The target is the ribonuclease P protein component: MQVLSKRSEFLAAARARRQGSKGMMVQGRNRGDGDGTRVGFTCSKKVGNAVARNRAKRRLREVARIVLPSHGKPGWDYVLIGRATETALRPFEQLQGDLIHALKKIHNAPRRKD

Our starting binder is a nanobody, numbered sequentially along its chain: EVQLVESGGGLVQPGGSLRLSCAASGRTFSIFIMAWYRQAPGKGRELVAGINTQGITLYADSVKGRFTISRDNAKNTLYLQMNSLRPEDTAVYYCVAFGPSDGDDDDYGGDVHEYWGQGTLVTVSS

In silico complex, binder last:
Amino acid sequence: MQVLSKRSEFLAAARARRQGSKGMMVQGRNRGDGDGTRVGFTCSKKVGNAVARNRAKRRLREVARIVLPSHGKPGWDYVLIGRATETALRPFEQLQGDLIHALKKIHNAPRRKD
Amino acid sequence: EVQLVESGGGLVQPGGSLRLSCAASGRTFSIFIMAWYRQAPGKGRELVAGINTQGITLYADSVKGRFTISRDNAKNTLYLQMNSLRPEDTAVYYCVAFGPSDGDDDDYGGDVHEYWGQGTLVTVSS
């Protein structure tokens, strides 16, 4: 599973579909190309200091590694966004459930005009 | 090295209250994410409450509204106020810190280490 690294990819995902949950915010973008699933991770200063951001980002990477093989779709980009305190400390199984639920909502969302 | 020492545990009747304290020593307390975990007999460790460096908290559903986590960075102390205690709250309670190792700079941004206290026993029984 490929990891997003380019700012343009993150910007494109930010303009697409999104779904919040207690442990994270998820952005999802259908590239329409049928290639593999890609994922990016964002933990801004709103998550906390460097320690908080590093722990949150590590936990988001692990959740993605476990969940996206079964629940991600080919041709999609996802960005997982950390939240203050919750991403770093929420029980790991609950973080997995957050991602699964967010993916369901994103994949089944009606197409937005504009 | 960060060392964590819990206190305030004991025997209390259902409906009672206890206040747990955790004294931290070593590096600057204010850069650590802090949490309380508990382990009941025969069960795994579970998160009870957490608090980040800016004071933003979280609670397990089972304790929300009854327990309050707080920190005093000037005293390097973490607290857990436990009200309306129930027999199912009986457990060893652990103070936990997440932060850099003693050898790292505070702003390094590297590995995050877990530091655990020895625990304090809370027994809720009539």

All structures and binding effects here are computed estimates, and it would take experiments to confirm them.

We begin in the binder's CDR2 with N52T, replacing an asparagine that hydrogen-bonds to target T85. With this change, the modelled complex seems more loosely bound than the starting one, and the binder has no reliable placement. Threonine is shorter and branched, so it may fail to reach the same partner. The starting sequence remains our working design.

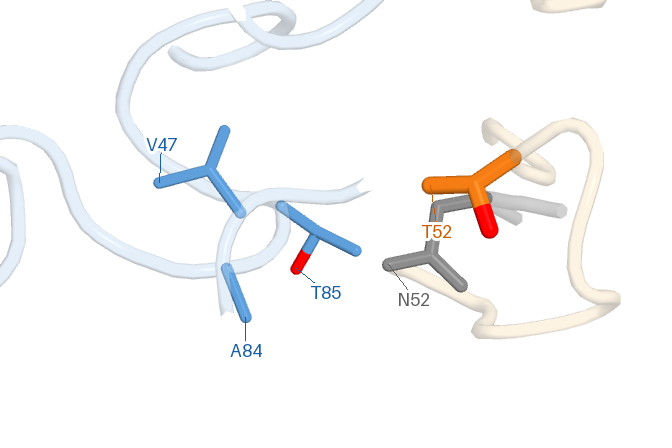
N52T is shown near target V47, A84 and T85, with the old side chain gray, the new one orange and target residues blue. Dashes in these pictures mark polar contacts in a single prediction; only those that persist from model to model count as bonds in the text.

Next come I31Y in CDR1 and E114D in CDR3. Binder I31 makes a backbone hydrogen bond to target N49, and binder E114 forms a salt bridge with target R55. This pair tends to worsen predicted binding, and we drop it. No trustworthy structure emerges. Tyrosine may be too bulky, or aspartate too short for the bridge.

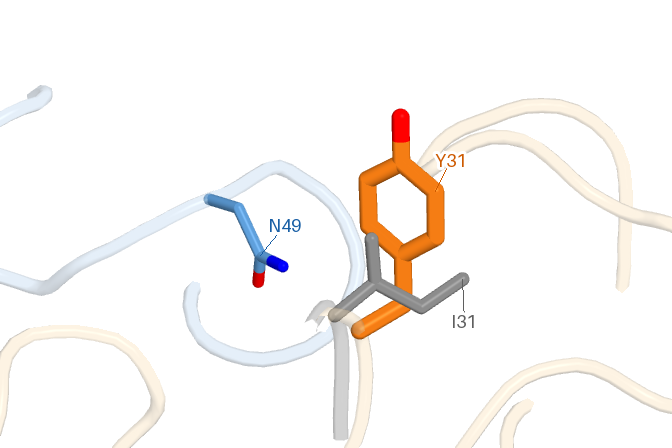
I31Y is shown beside target N49.

Now we combine I31T, at that same N49 contact, with G50R in CDR2, where glycine only grazes target T85 and L89. This variant is predicted to be a worse binder than the working design. Its geometry is uncertain. A long, charged arginine could crowd the space beside the target's leucine, though I31T may contribute too.

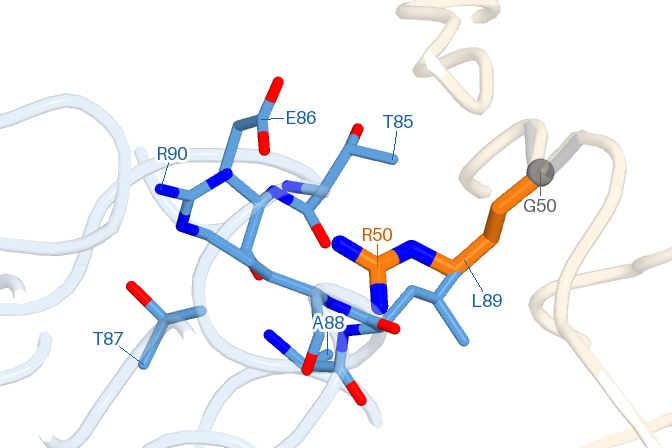
G50R is laid onto the earlier pose, alongside target residues T85 through R90.

In CDR3 we try G99V with V112I. The glycine lightly brushes target V51, and the valine rests against it. The computed consequence is weakened binding, with no dependable arrangement of the two proteins. Both changes add hydrophobic bulk, so perhaps there is little spare room around V51.

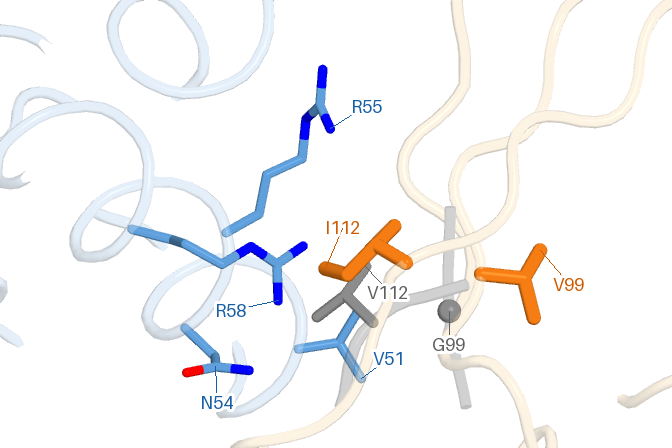
V112I and G99V appear with target V51, N54, R55 and R58.

At the same two positions facing target V51, we try G99A and V112T. For this design, predicted binding is lower, and the contacts are unresolved. Threonine keeps valine's shape but brings a hydroxyl to a nonpolar contact, while alanine restricts a backbone that glycine leaves flexible. Either could be responsible.

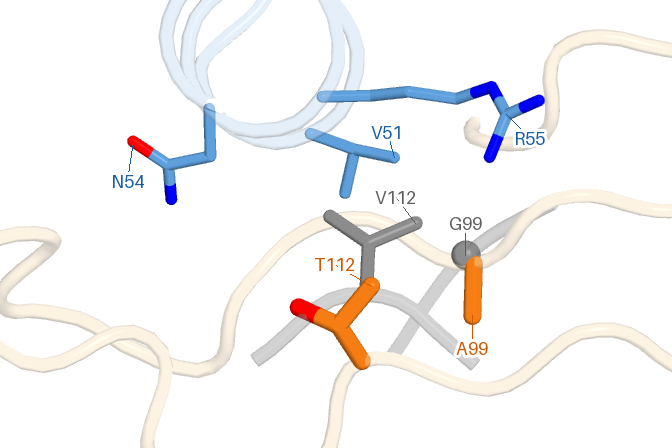
V112T and G99A are overlaid on the earlier pose, near target V51, N54 and R55.

E114W, on its own, replaces the glutamate that pairs with target R55. With tryptophan there, the modelled complex seems more loosely bound. We get no firm picture of it, but a neutral ring cannot form a salt bridge, so the lost charge is a likely cause, perhaps along with the added bulk.

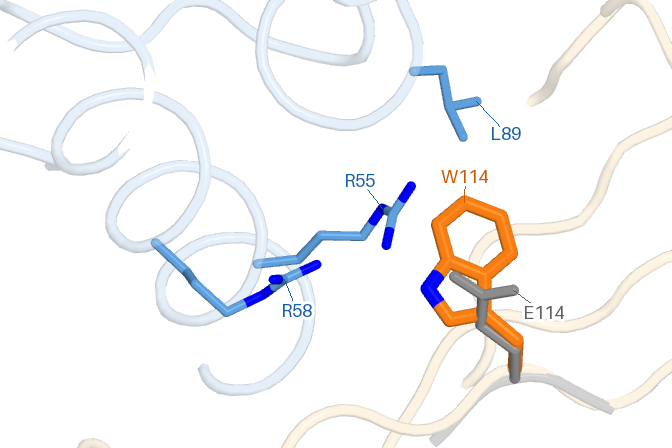
E114W is laid onto the earlier pose, with target R55, R58 and L89.

The next design carries T53Q in CDR2, where threonine only just reaches target N49, and G110T in CDR3, where glycine makes a backbone hydrogen bond to target N54. This combination tends to improve predicted binding and becomes our working design.

The binder shifts on the target. Its Q53 now lies against target N49 and hydrogen-bonds to it, its T110 makes a backbone hydrogen bond to target R58 instead of N54, and its D111 gains a salt bridge with R58. Glutamine's longer reach plausibly helps, as may the new charge pair, but we cannot divide the credit.

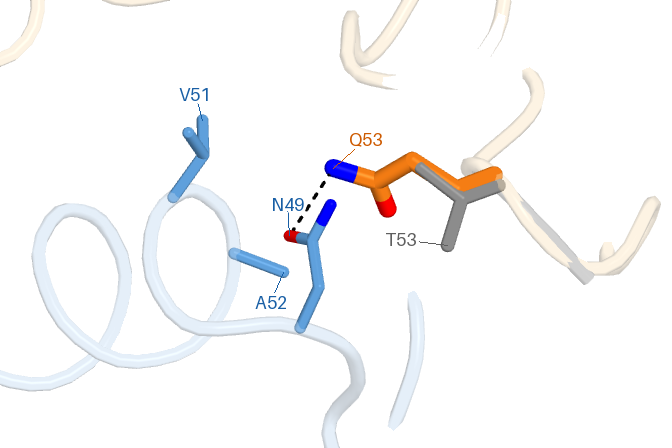
T53Q is shown with target N49, V51 and A52.

From here we make I31L and L58Y. Binder I31 has its backbone bond to target N49, while L58, in CDR2, sits against target T85, E86 and L89. We expect this variant to be a worse binder than the working design, so we leave it behind.

Binder L31 keeps the backbone bond. The tyrosine contacts target K22, T85 and E86 and hydrogen-bonds to target R90, but gives up target L89, which binder A35 now touches. A new hydrogen bond may be poor compensation for losing a snug contact between leucines, although I31L could also matter.

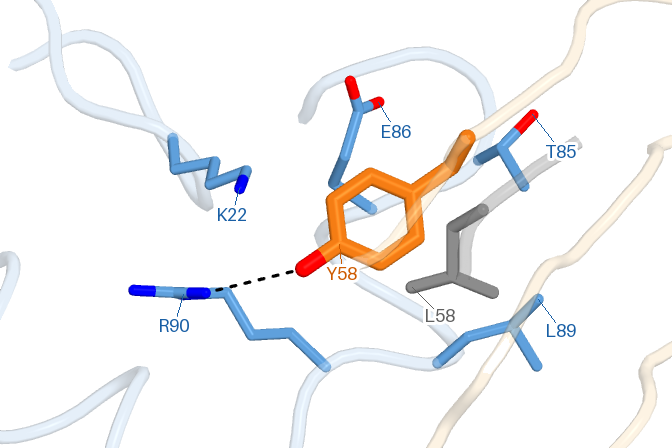
L58Y appears among target K22, T85, E86, L89 and R90.

G50A and G99Y replace glycines that make only glancing contact, the first with target T85 and L89, the second with target V51. The predicted consequence is greatly weakened binding, and no credible pose is found. A glycine near the interface can look like an opportunity to fill space, yet its small size or flexibility may be what lets the surfaces meet.

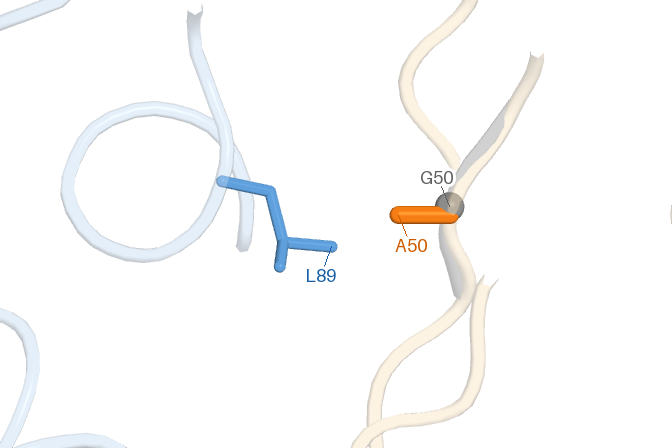
G50A is overlaid on the earlier pose beside target L89.

G109L changes a single CDR3 glycine, which makes a backbone hydrogen bond to target N54. For G109L, computed binding is far lower, and the binder cannot be placed with confidence. Leucine has the same backbone bonding groups, so the likelier trouble is that it crowds the contact or disfavors the loop shape needed to make it.

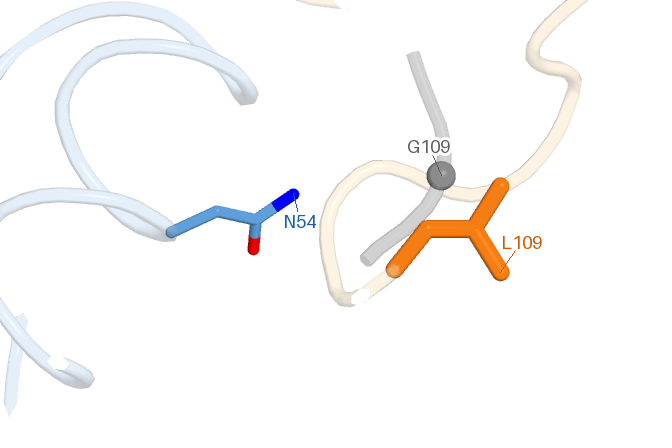
G109L is laid onto the earlier pose next to target N54.

Now we take I33V with G99L. In CDR1, I33 nestles against target A52 and L89, while binder G99 skims target V51. With these changes, the modelled complex seems much more loosely bound, and its structure is unsettled. Valine may leave a gap in the hydrophobic contact, or leucine may overfill the glycine's place.

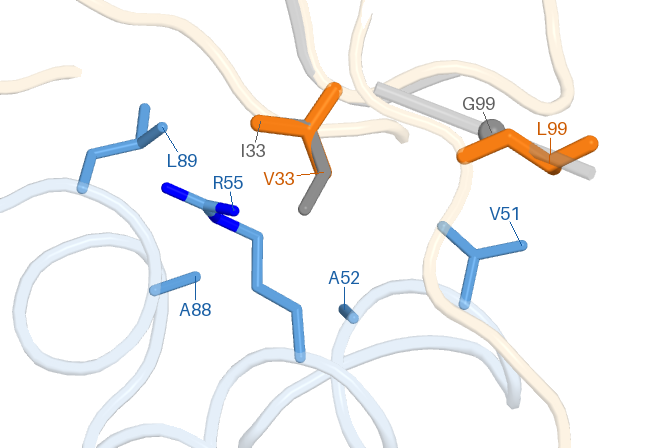
I33V and G99L are overlaid on the earlier pose, with target V51, A52, R55, A88 and L89.

Consider I33V again, at that A52 and L89 contact, now with V112T, replacing a valine that currently touches target V51 and R55. This pair is predicted to worsen binding sharply, again without a reliable structure. Binder G99 is intact here, so trimming one hydrophobic contact and making another polar appears sufficient, though neither change is tested alone.

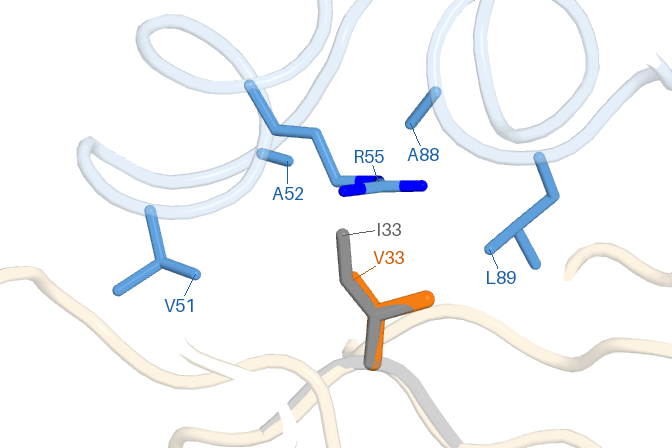
I33V is laid onto the earlier pose, among target V51, A52, R55, A88 and L89.

L58H alone replaces the leucine lying across target T85, E86 and L89. This variant is predicted to be a far worse binder than the working design. We have no dependable new contacts, but the loss belongs to this one change. Histidine, like tyrosine earlier, is a flat ring with polar character, and this surface seems to prefer an aliphatic side chain.

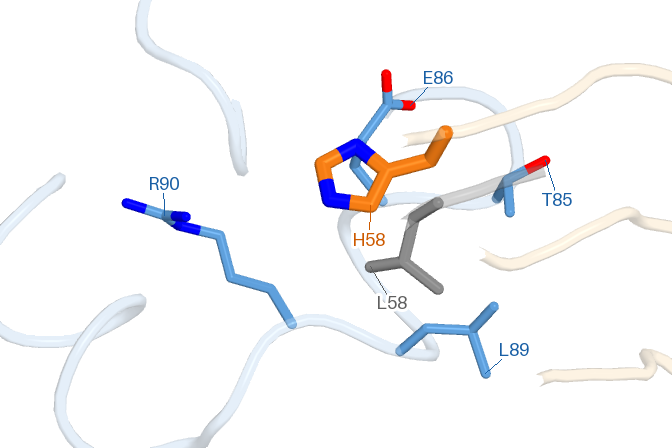
L58H is shown with target T85, E86, L89 and R90.

Next we pair I56P with T110G, a return to the original glycine. In CDR2, I56 leans on target A84 and makes a backbone hydrogen bond to target T85, while binder T110 has its backbone bond to target R58. The computed consequence is strengthened binding, and both changes join Q53 in the working design.

Proline keeps isoleucine's contacts, and the backbone bond at binder position 110 returns to target N54. The contacts alone do not explain the gain. Proline may stiffen CDR2 in a useful shape, though the restored glycine could contribute as well.

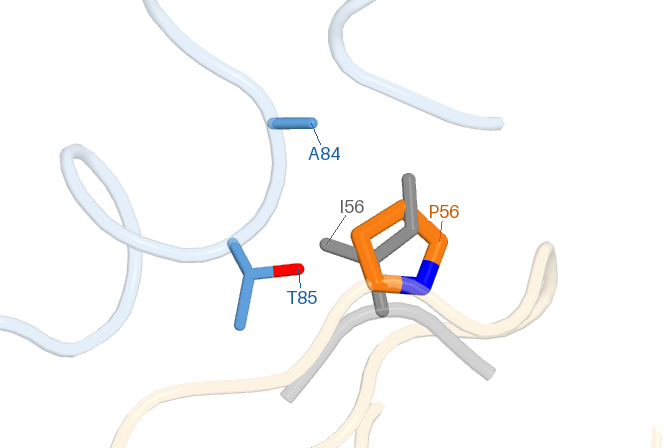
I56P appears beside target A84 and T85.

We now try I31Q with L58H. Binder I31 still has its backbone bond to target N49, and binder L58 now touches target R90 as well as T85, E86 and L89. For this design, predicted binding is far lower, with no convincing placement. Histidine was already costly alone, so it is the likelier cause, and we learn little about the glutamine.

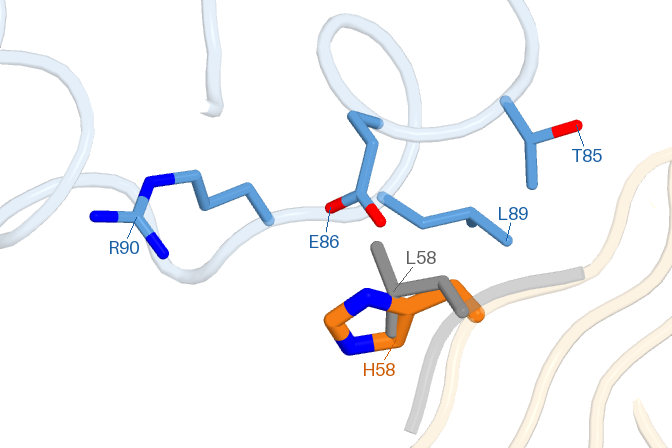
L58H is drawn against target T85, E86, L89 and R90.

Q53D replaces the glutamine that rests on target N49 and hydrogen-bonds to it. With aspartate, the modelled complex seems more tightly bound, and we carry it forward.

Binder D53 sits against target G48 and N49 and hydrogen-bonds to the backbone of N49. Because the change comes alone, we can credit it. A short carboxylate is well suited to accepting a bond from a backbone amide, and its negative charge may also suit this lysine- and arginine-rich stretch of the target.

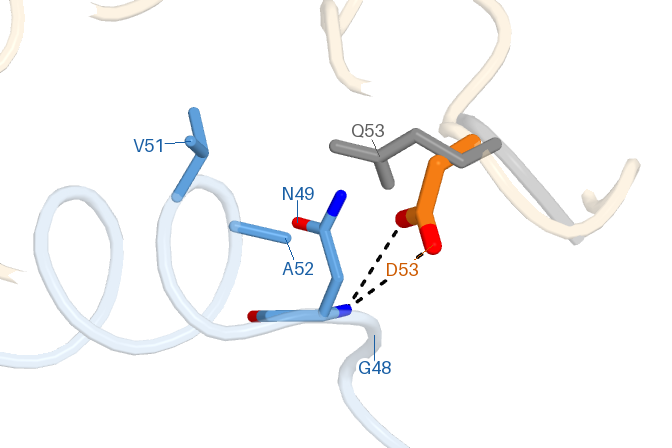
Q53D is shown with target G48, N49, V51 and A52.

Consider G110N with V112A. By now the glycine only brushes target N54, while the valine lies against target V51 and R55. These changes tend to worsen predicted binding, and we keep neither.

The asparagine finds no stable partner, and the alanine scarcely reaches target R58. Binder I33 gains contact with target R55, but the salt bridges from binder D111 to target R58 and from binder E114 to target R55 disappear. The valine may help seat the loop so that its charges line up, although replacing the glycine could also disturb it.

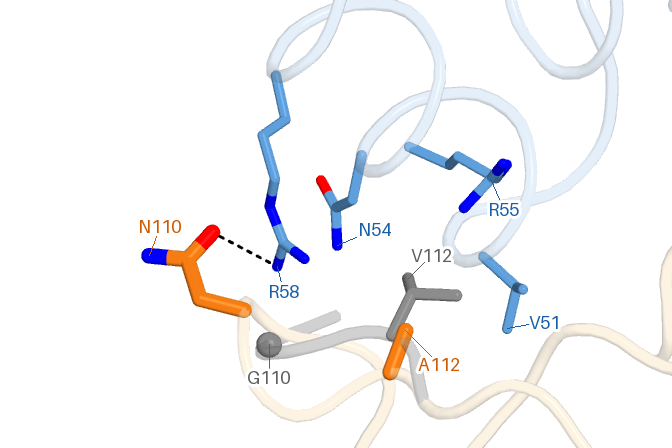
V112A and G110N appear with target V51, N54, R55 and R58.

We turn to I51V and D111M. In CDR2, I51 has only faint contact with target T85 and L89, while binder D111 forms the salt bridge with target R58. This variant is predicted to be about as good a binder as the working design, which we retain.

The valine is just as peripheral, and the methionine has no lasting target contact, but binder Y108 now settles against target A50 and V51. That packing may offset the lost bridge, or the bridge may contribute little.

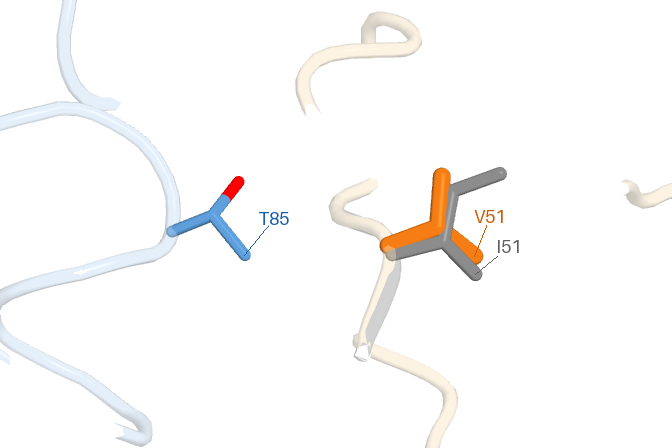
I51V is shown near target T85.

The best design overall is therefore the one we reach with Q53D, which differs from the start by T53D and I56P. It is predicted to bind far better than the starting nanobody, with moderate confidence in its modelled interface.

Here is its sequence: EVQLVESGGGLVQPGGSLRLSCAASGRTFSIFIMAWYRQAPGKGRELVAGINDQGPTLYADSVKGRFTISRDNAKNTLYLQMNSLRPEDTAVYYCVAFGPSDGDDDDYGGDVHEYWGQGTLVTVSS

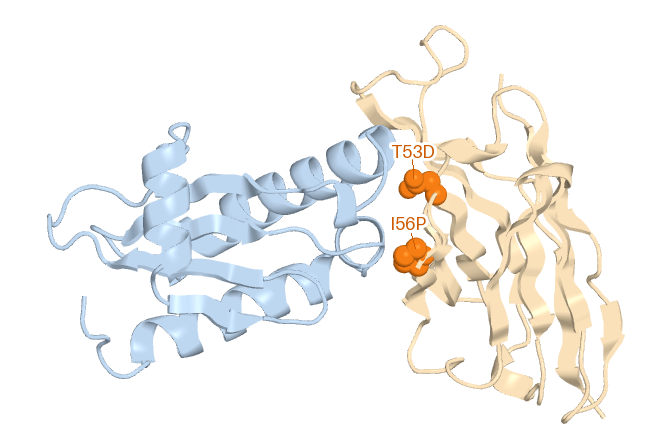
The whole final complex has the target in pale blue, the binder in pale orange and the side chains of T53D and I56P as orange spheres.

So what does this target want? The predictions favor a hydrophobic center, with binder I33, L47, L58 and F98 gathered around target L89, and binder I33 and V112 against target V51. Leucine at position 58 has the most direct support, while L47 and F98 are never varied. In CDR2, they favor asparagine at 52, aspartate at 53 against the target's G48 and N49 loop, and proline at 56 beside target A84, though proline is tested only together with the return to glycine at 110.

In CDR3, they favor glycine at 109 for its backbone bond to target N54, and glutamate at 114 opposite target R55. The charge at binder position 111 looks more negotiable. They argue against polar rings at 58, bulky replacements at 109 and 114 and, on the evidence of paired changes, shrinking I33, replacing V112 or adding side chains at the binder's G50 and G99.